Q: How can an antibody grip a site that combines greasy strand residues, a few charges and proline-rich loops, where much of the hydrogen bonding on offer comes from backbone?

A: It has to cover nonpolar surface without stranding polar groups. The target is a YcgL domain-containing protein from a Halieaceae bacterium, and the binder is an antibody Fv. Every structure and outcome here is predicted, and none is measured.

Q: The target sequence is: MSECEPIEVDIYKTARRAETFLFVPAGVSPDAWPDGLADTFSPAERVMGLTLTAQQPLAAQPATEVMAAIKERGYFLQLPPNPISAVSPEESAEC

The starting Fv is: VH: QVQLVESGGGVVQPGGSLRLSCAASGFPFLLSAMHWVRQVPGKGLEWVAIIYPLGSMIYYADSVQGRFTISRDNSKKTLFLRMNSLRAEDTAVYYCAKNNYGGNSFAYWGQGTLVTVSS VL: DIQMTQSPSTLSASVGDRVTITCRASQGISNYLAWYQQKPGKAPKLLIYKASTLQSGVPSRFSGSGSGTEFTLTITSLQPEDFATYYCQQNYSFWTFGQGTKVEIK

Modelled complex:
Amino acid sequence: MSECEPIEVDIYKTARRAETFLFVPAGVSPDAWPDGLADTFSPAERVMGLTLTAQQPLAAQPATEVMAAIKERGYFLQLPPNPISAVSPEESAEC
Amino acid sequence: QVQLVESGGGVVQPGGSLRLSCAASGFPFLLSAMHWVRQVPGKGLEWVAIIYPLGSMIYYADSVQGRFTISRDNSKKTLFLRMNSLRAEDTAVYYCAKNNYGGNSFAYWGQGTLVTVSS
Amino acid sequence: DIQMTQSPSTLSASVGDRVTITCRASQGISNYLAWYQQKPGKAPKLLIYKASTLQSGVPSRFSGSGSGTEFTLTITSLQPEDFATYYCQQNYSFWTFGQGTKVEIK
């Protein structure tokens, strides 16, 4: 991966999903979020903007994986770390 | 560059209190869970506490539950540990650490601040 | 709750040696195991996570293996900068470290 073009993102939270963040391309309104994402993440509150580059320190994973998810699906969902890894918040659909 | 800088360590008597700070830069602090990890000089490592990005979820090691309070100020990009009812066994170098969201491993550490609890 | 036991506690070795450190968990932890290196006066440095995944910037002479309850860290050709203390850490249920293995010059 050479010098990737930066991606400007807006980052949202919702009271419906504790400690979960949604990354979308900057300026994409909730009405334009893919596949009913707005319904599962509403009401959404914008938390911050961020410029993603391949070198942006996020988690131990390179920012390039986040950027690829946004290019592939139009968003990235950052879940809270689970201190008991045997049970993932994503595996519990009702969470 | 991710930087974590602890401060506030010192010498206190048993039963005393102390507040540690960790100044963070070089990453989106608001999006990151943060930890305290301690190490008794010349001995092993012990995880102490985690606070989630928005502060709504917090967990402590059993050894400090009820005595220590982790908190954060996202506007100042600062992590805190308030330590009350200190005991000799709390003597350690205290590190703040940032975990890998997907891996639960501590990829970034500060240089630590020493807390000594002695009479 | 999950206890981590490392062996040996101390290991004497020469430059060029193959070094193996083992770590045992008191219950199954799948691959939720990390290895750290620590030199005197410095914070720990992450070497390996998920039992076998090398952290970025870590030399390929380091490798990790194992699953469940038994794990190994291997250094295939020990270098002068590798004399340090090594810790394993489970992160399957909260975070627990092994007691450490000091690798010393023979």
């Amino acid at each position: 991966m050479s010098e990737c073009e930066p991606i400007e993102v807006d980052i949202y939270k919702t009271a419906r999903r504790a400690e979960t963040f949604l990354f979308v391309p900057a300026g994409v309104s909730p009405d334009a979020w893919p596949d009913g994402l707005a319904d599962t993440f509403s009401p959404a509150e914008r938390v911050m903007g961020l410029t993603l580059t391949a070198q942006q320190p996020l988690a131990a994973q390179p920012a390039t994986e986040v950027m690829a998810a946004i290019k592939e699906r139009g968003y990235f969902l950052q879940l809270p770390p689970n201190p008991i890894s045997a049970v993932s918040p994503e595996e519990s659909a009702e969470c | 560059q991710v930087q974590l800088v602890e401060s506030g360590g010192g010498v206190v008597q048993p039963g005393g209190s102390l507040r540690l700070s960790c100044a963070a830069s070089g990453f989106p602090f608001l999006l990151s869970a943060m930890h305290w990890v301690r190490q008794v000089p010349g001995k092993g490592l012990e995880w102490v506490a985690i606070i989630y990005p928005l502060g709504s979820m917090i967990y402590y090691a059993d050894s400090v539950q009820g005595r220590f309070t982790i908190s954060r100020d996202n506007s100042k990009k600062t992590l805190f540990l308030r330590m009350n009812s200190l005991r000799a066994e709390d003597t350690a170098v205290y590190y703040c650490a940032k975990n890998n969201y997907g891996g639960n491993s501590f990829a970034y550490w500060g240089q630590g601040t020493l807390v000594t609890v002695s009479s | 709750d999950i206890q981590m036991t490392q062996s040996p506690s101390t290991l004497s070795a020469s430059v060029g040696d193959r070094v193996t450190i083992t770590c045992r968990a008191s219950q199954g932890i799948s691959n939720y195991l990390a290895w750290y290196q620590q030199k005197p006066g410095k914070a720990p440095k992450l070497l390996i996570y998920k039992a076998s995944t090398l952290q970025s910037g870590v030399p390929s002479r380091f490798s990790g293996s194992g699953s469940g309850t038994e794990f190994t860290l291997t250094i295939t050709s020990l270098q002068p900068e590798d004399f340090a203390t090594y810790y394993c850490q489970q992160n399957y249920s909260f975070w627990t470290f092994g007691q450490g293995t000091k690798v010393e010059i023979k």

How are residues named?

A: Binder residues carry HC or LC, for heavy or light chain, and are numbered sequentially along each chain. Residues without a prefix are the target's.

Q: HC Pro53, in CDR-H2, rests on the target's Phe21. Is HC Pro53 to Lys predicted to be harmful or helpful?

A: Very harmful, apparently, with no reliable pose. Lysine probably sacrifices a loop-shaping ring and brings charge to a greasy spot.

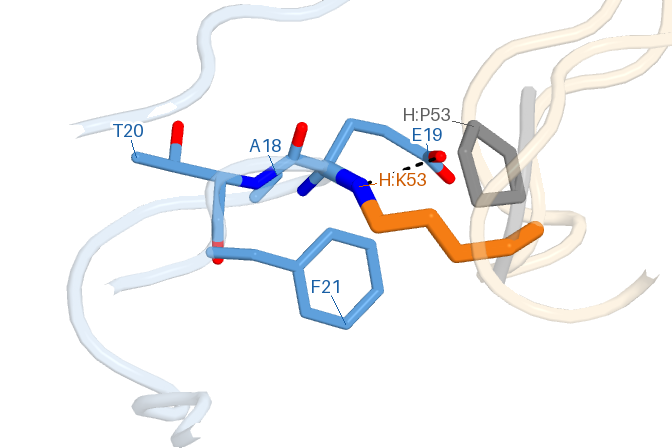
HC Pro53 to Lys near Glu19 and Phe21, with the old side chain gray, the new orange and target residues blue. The close-ups each come from a single predicted structure, whose polar contacts are dashed; the description keeps to bonds found in a majority of the models.

Q: Consider HC Gly55 to Tyr with LC Trp95 to Lys. The glycine's backbone hydrogen-bonds to Glu19, and the CDR-L3 tryptophan touches Pro83. Is this design predicted to bind worse than the running best?

A: Yes, far worse, and its placement is uncertain. Crowding in CDR-H2 or lost aromatic packing could each be responsible.

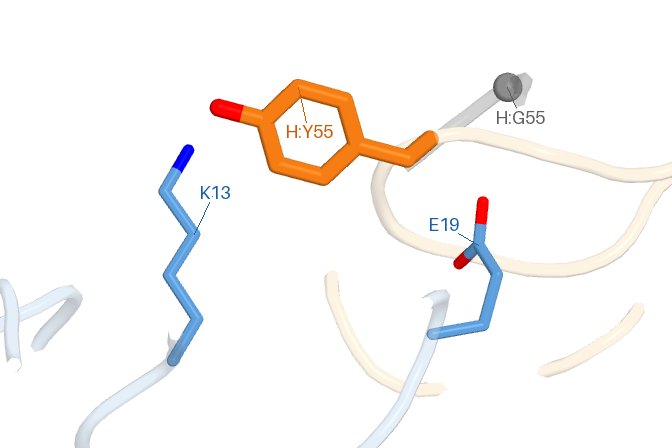
HC Gly55 to Tyr, laid onto the earlier pose, near Lys13 and Glu19.

Q: HC Tyr59 also lies against Pro83. Should HC Tyr59 to Gly be avoided?

A: Yes, predicted binding drops steeply, leaving no convincing pose. Aromatic rings pack well on proline, and glycine presumably leaves it uncovered.

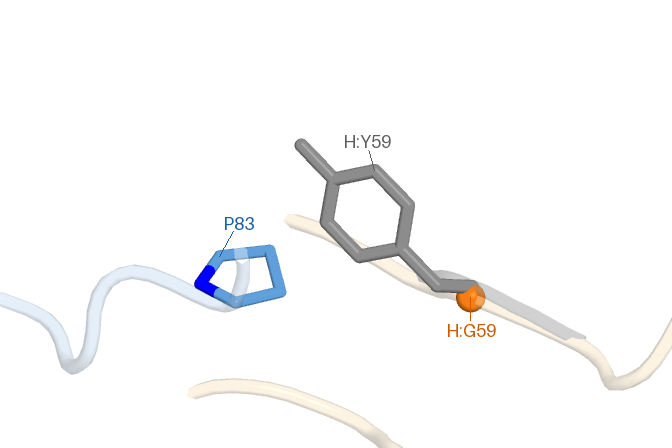
HC Tyr59 to Gly, laid onto the earlier pose, near Pro83.

Q: HC Asn100, in CDR-H3, only grazes Ala59, Ala60 and Gln61. Might HC Asn100 to Tyr be expected to bind more poorly?

A: No, it should bind better, and it becomes the running best. The tyrosine settles against Gln61, probably because its broad ring reaches surface that asparagine could not cover.

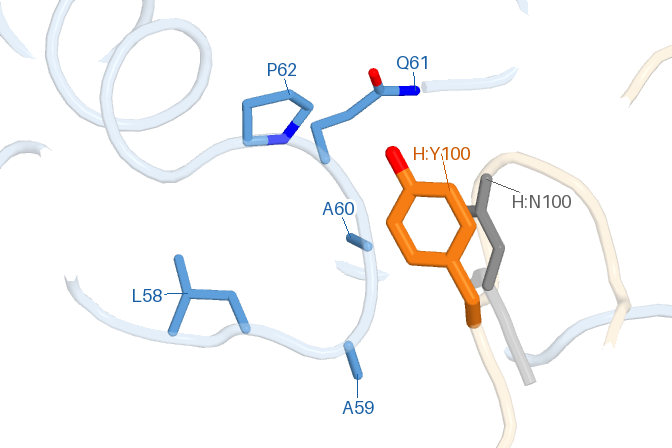
HC Asn100 to Tyr beside the loop from Leu58 to Pro62.

Q: HC Gly102 shares a backbone hydrogen bond with Ala60. Does HC Gly102 to Trp leave binding intact?

A: Yes, predicted binding is essentially untouched, and the edit is not kept. Tryptophan meets Pro89 but the hydrogen bond disappears, so gain and loss may cancel.

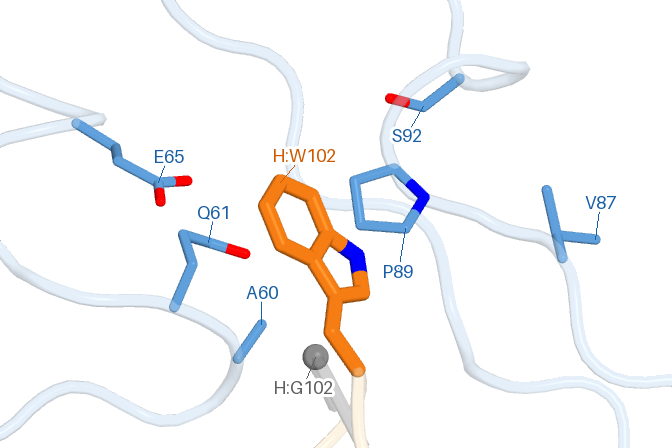
HC Gly102 to Trp near Ala60, Val87 and Pro89.

Q: What about HC Leu31 to Asn with HC Tyr101 to Val? The CDR-H1 leucine contacts Ile11, Phe21, Phe23 and Met48, and its backbone bonds to Gln78. The tyrosine touches Ala59, Ala60, Gln78 and Pro81, with a backbone bond to Ala59. Harmful or helpful?

A: Very harmful, by prediction, with no dependable pose. Polar asparagine seems ill suited to that hydrophobic patch, though the valine may contribute.

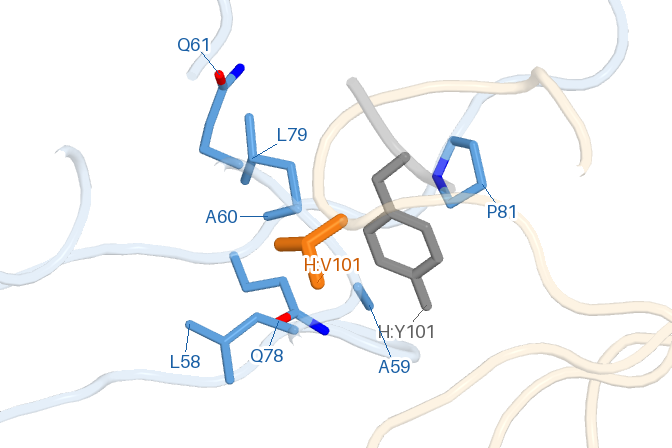
HC Tyr101 to Val, laid onto the earlier pose, near Ala59, Gln78 and Pro81.

Q: HC Ala33 makes no lasting target contact. Is the HC Ala33 to Ile design predicted to bind worse than the running best?

A: No, better, and it is carried forward. Isoleucine reaches Ala59 and Pro81, plausibly filling a gap between two target loops. HC Met57 also gains Pro80, while contacts with Pro57, Leu58 and Gln78 are lost elsewhere.

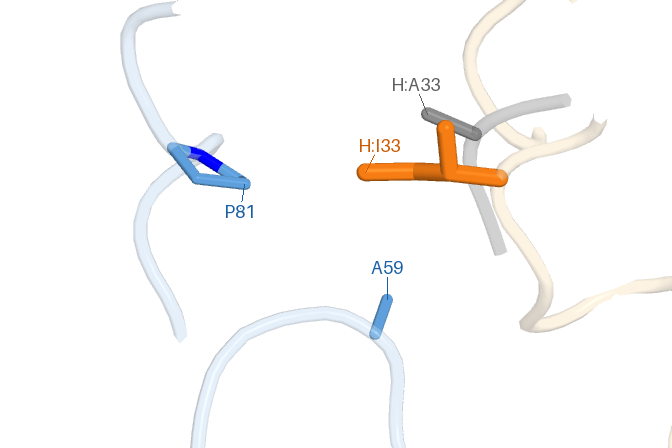
HC Ala33 to Ile near Ala59 and Pro81.

Q: HC Leu54 lies against Lys13, Glu19 and Phe21, and its backbone bonds to Glu19. Should HC Leu54 to Gly be avoided?

A: Yes, predicted binding drops. The backbone bond survives but the packing goes, suggesting that the side chain matters in its own right.

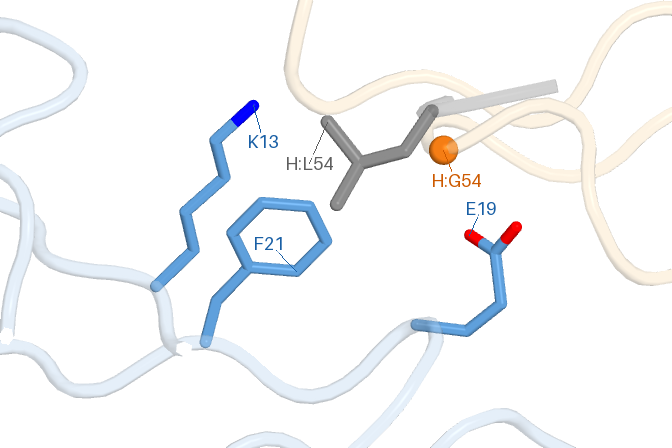
HC Leu54 to Gly near Lys13, Glu19 and Phe21.

Q: Take HC Leu30 to Phe with LC Phe94 to Pro. The leucine touches Val47. LC Phe94 covers Pro83 and Ile84 and shares a backbone bond with Pro83. Might this design be expected to bind more poorly?

A: Yes, much poorer binding is expected. HC Phe30 keeps Val47 and adds Phe21, but LC Pro94 merely brushes Ile84. Proline has no backbone NH to donate, making it the likelier culprit, though neither edit is isolated.

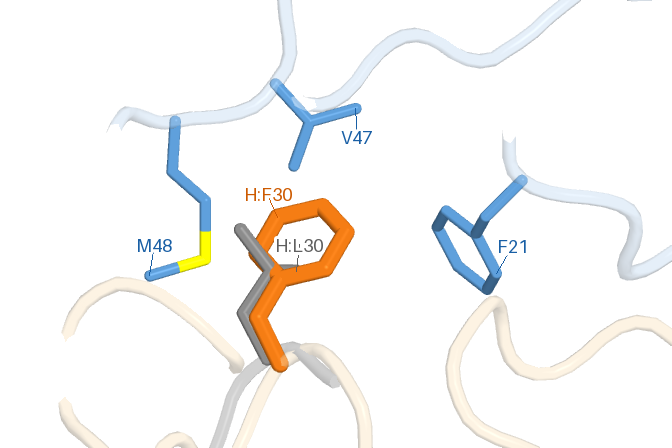
HC Leu30 to Phe near Phe21, Val47 and Met48.

Q: HC Ser56 touches Glu19 and hydrogen-bonds to it through both backbone and side chain. Does HC Ser56 to Lys leave binding intact?

A: Yes, predicted binding is about the same, and serine stays. Lysine keeps the packing and backbone bond without forming a salt bridge, so the hydroxyl looks dispensable. Elsewhere, LC Tyr32 and LC Asn91 pick up Ser85.

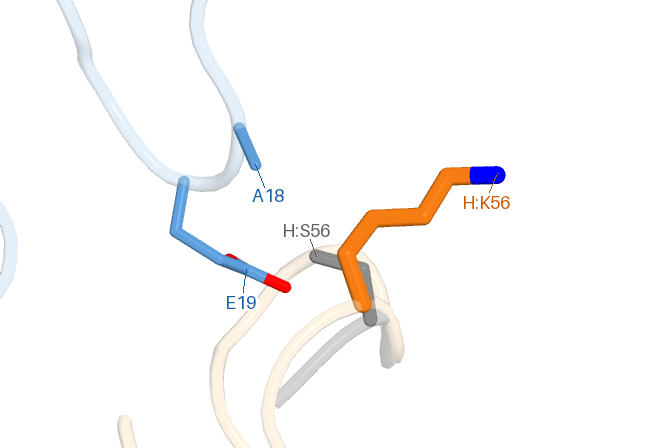
HC Ser56 to Lys near Ala18 and Glu19.

Q: Back at HC Tyr59, which rests on Pro83, is HC Tyr59 to Phe harmful or helpful?

A: Neither, the prediction suggests, so tyrosine remains. Phenylalanine still covers Pro83. Set beside the glycine result, this points to the ring as the useful part.

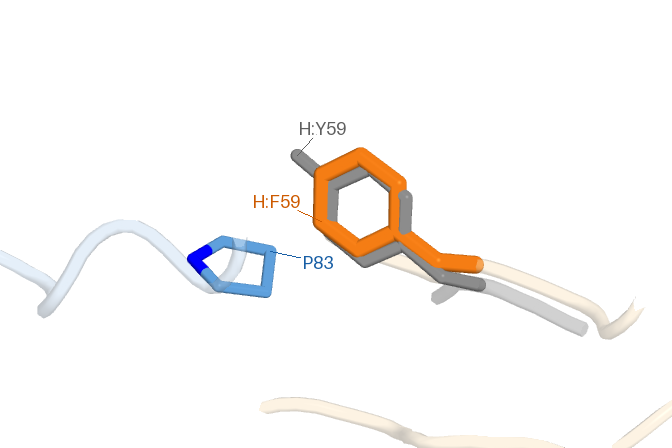
HC Tyr59 to Phe near Pro83.

Q: HC Tyr101 now contacts Ala60, Gln61, Pro62, Ser88 and Pro89. Is the HC Tyr101 to Phe design predicted to bind worse than the running best?

A: No, it is equivalent, and is not adopted. The ring retains Gln61, Pro62 and Pro89, so the hydroxyl seems to add little.

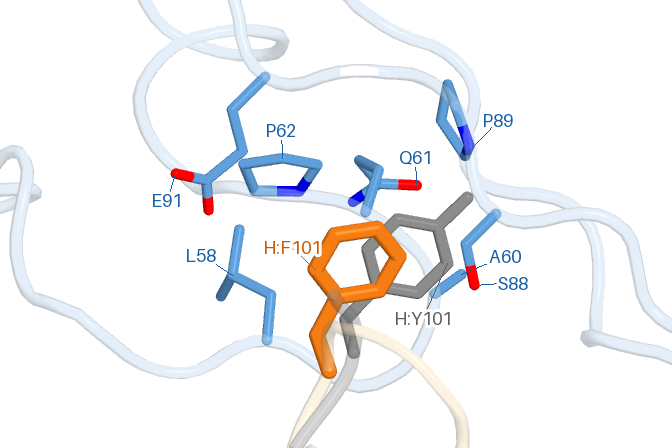
HC Tyr101 to Phe near Gln61, Pro62 and Pro89.

Q: Should HC Tyr101 to Leu, replacing that same ring and its loop contacts, be avoided?

A: Not necessarily; it is predicted to be neutral, and tyrosine stays. Leucine only skims Leu58 and Pro62, so the ring's many contacts apparently contribute little. That adds suspicion to HC Asn31 in the earlier pair, although valine is never tried alone.

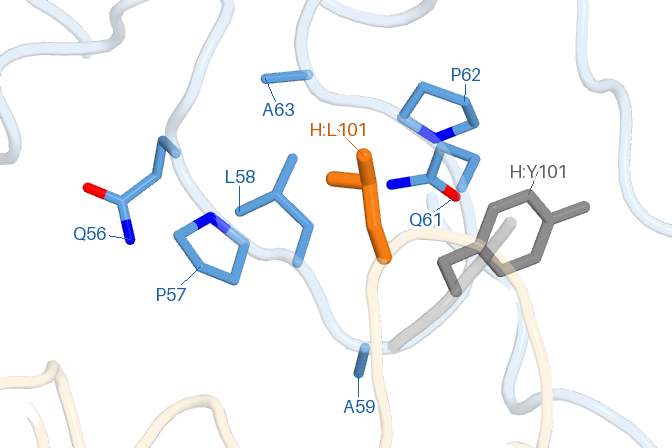
HC Tyr101 to Leu near Leu58, Gln61 and Pro62.

Q: HC Ile33 sits against Ala59 and Pro81. Might HC Ile33 to Thr be expected to bind more poorly?

A: Yes, poorer binding is expected. Threonine hardly reaches Pro81 and loses Ala59, although HC Leu31 regains its bond to Gln78. Like alanine, it is probably too small, and it is also more polar.

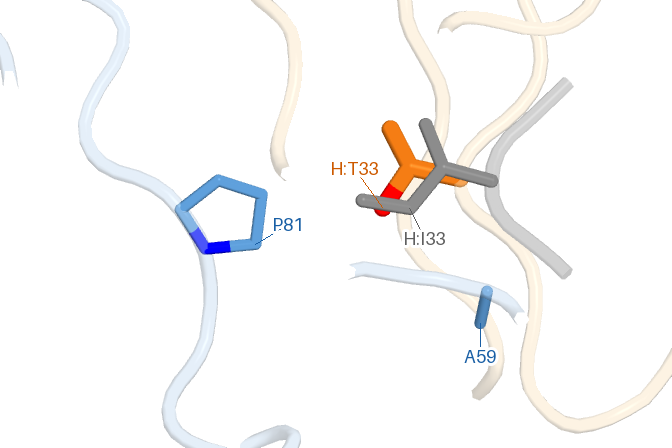
HC Ile33 to Thr near Ala59 and Pro81.

Q: HC Gly55 bonds to Glu19 through its backbone, while the framework's LC Tyr49 has no steady target contact. Does HC Gly55 to Val with LC Tyr49 to Leu leave binding intact?

A: No, it severely impairs predicted binding, and no clear pose emerges. Both designs replacing HC Gly55 fare badly, so the turn may need glycine's backbone freedom, but each includes a second edit.

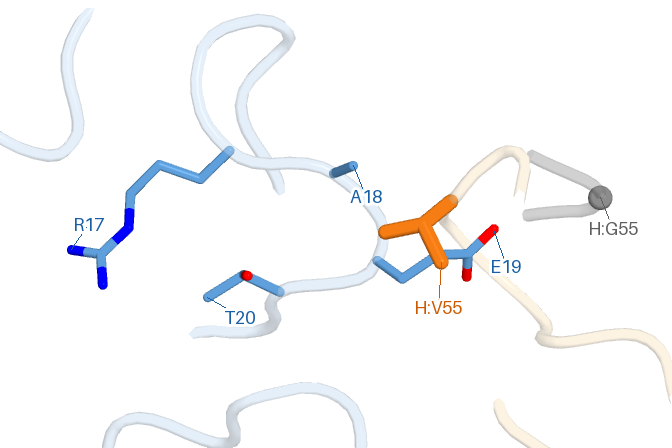
HC Gly55 to Val, laid onto the earlier pose, beside Arg17 to Thr20.

Q: Consider HC Pro28 to Leu with HC Gly102 to Trp. The CDR-H1 proline touches Met48, and the glycine now has no persistent contact. Harmful or helpful?

A: Helpful, by prediction, and both edits enter the running best. Leucine covers Met48 and Leu50. Tryptophan nestles against Ala60, Pro81, Pro83 and Ala86, with backbone bonds to Ala59 and Ser88, while HC Tyr100 gains a bond to the Gln55 backbone. Broader nonpolar coverage is a plausible reason. Tryptophan alone was neutral, but that was before HC Ile33 and with different contacts, so neither edit can claim the credit.

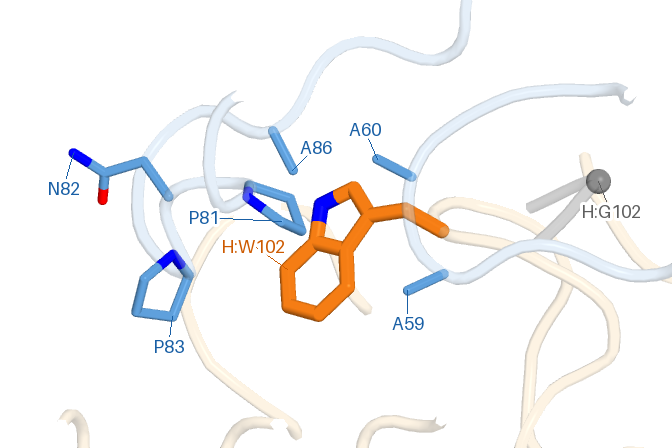
HC Gly102 to Trp, with the old binder laid onto the new pose, near Ala59, Pro81, Pro83 and Ala86.

Q: LC Tyr92, in CDR-L3, shares a backbone bond with Ala86. Is the LC Tyr92 to Phe design predicted to bind worse than the running best?

A: No, it is equivalent, and tyrosine stays. Phenylalanine touches Ser85 and its backbone bonding moves there, while LC Tyr32 also trades Ala86 for Ser85. This loop seems to allow either arrangement.

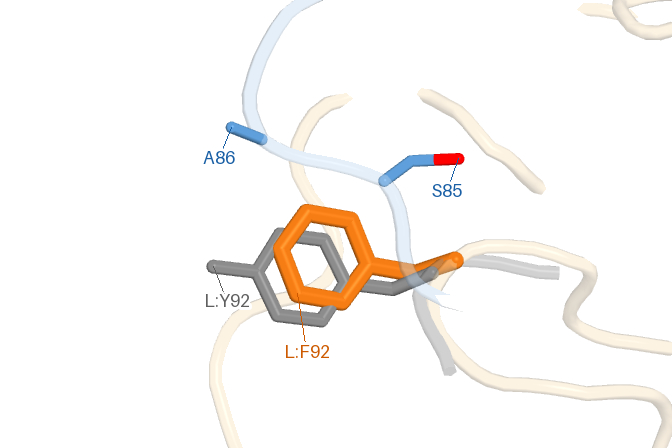
LC Tyr92 to Phe near Ser85 and Ala86.

Q: HC Tyr52 contacts Glu19, Pro80 and Pro81 and hydrogen-bonds to the Pro81 backbone. HC Leu54 touches Lys13, Glu19 and Phe21, with its backbone bond to Glu19. Should HC Tyr52 to Phe with HC Leu54 to Met be avoided?

A: Yes, predicted binding drops. Both keep their packing partners, but the bond to Pro81 vanishes with the hydroxyl. That is the likeliest cause, though methionine's flexibility could also cost something.

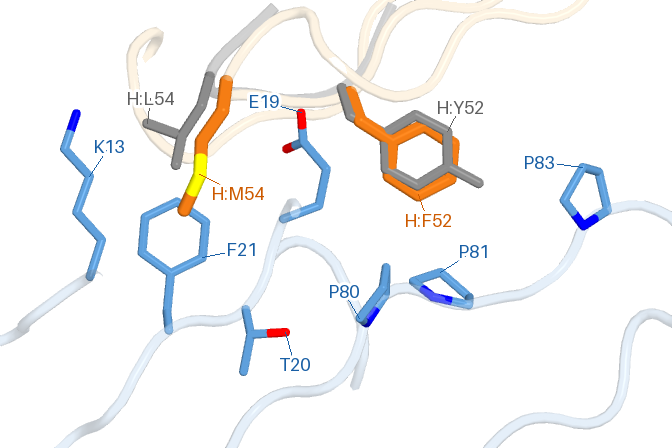
HC Tyr52 to Phe and HC Leu54 to Met near Lys13, Glu19, Phe21, Pro80 and Pro81.

Q: Which design is best overall?

A: The one carrying HC Leu28, HC Ile33, HC Tyr100 and HC Trp102. It is predicted to bind far better than the start, with a confidently modelled interface.

Its sequence is: VH: QVQLVESGGGVVQPGGSLRLSCAASGFLFLLSIMHWVRQVPGKGLEWVAIIYPLGSMIYYADSVQGRFTISRDNSKKTLFLRMNSLRAEDTAVYYCAKNYYWGNSFAYWGQGTLVTVSS VL: DIQMTQSPSTLSASVGDRVTITCRASQGISNYLAWYQQKPGKAPKLLIYKASTLQSGVPSRFSGSGSGTEFTLTITSLQPEDFATYYCQQNYSFWTFGQGTKVEIK

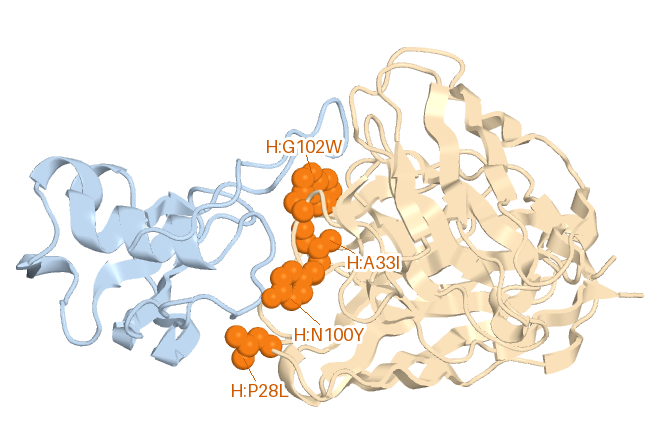
The final complex, with the target pale blue, the binder pale orange and side chains that differ from the start as orange spheres.

Q: What does this target want from a binder?

A: The predictions favor nonpolar side chains on its strands: HC Pro53 and HC Leu54 against Phe21, and, on less direct evidence, HC Leu31 and HC Leu28 around Met48. On its loops they favor hydrophobic bulk at HC Ile33, a ring at HC position 59 over Pro83, and HC Tyr100, with HC Trp102 supported only alongside HC Leu28. HC positions 56 and 101 and LC position 92 tolerate the substitutions tried.

They disfavor charge at HC position 53 and shrinking HC positions 33, 54 or 59. Paired edits also caution against replacing HC Gly55 beside Glu19, removing the HC Tyr52 hydroxyl that bonds to Pro81, or disturbing LC Phe94 and LC Trp95 at Pro83.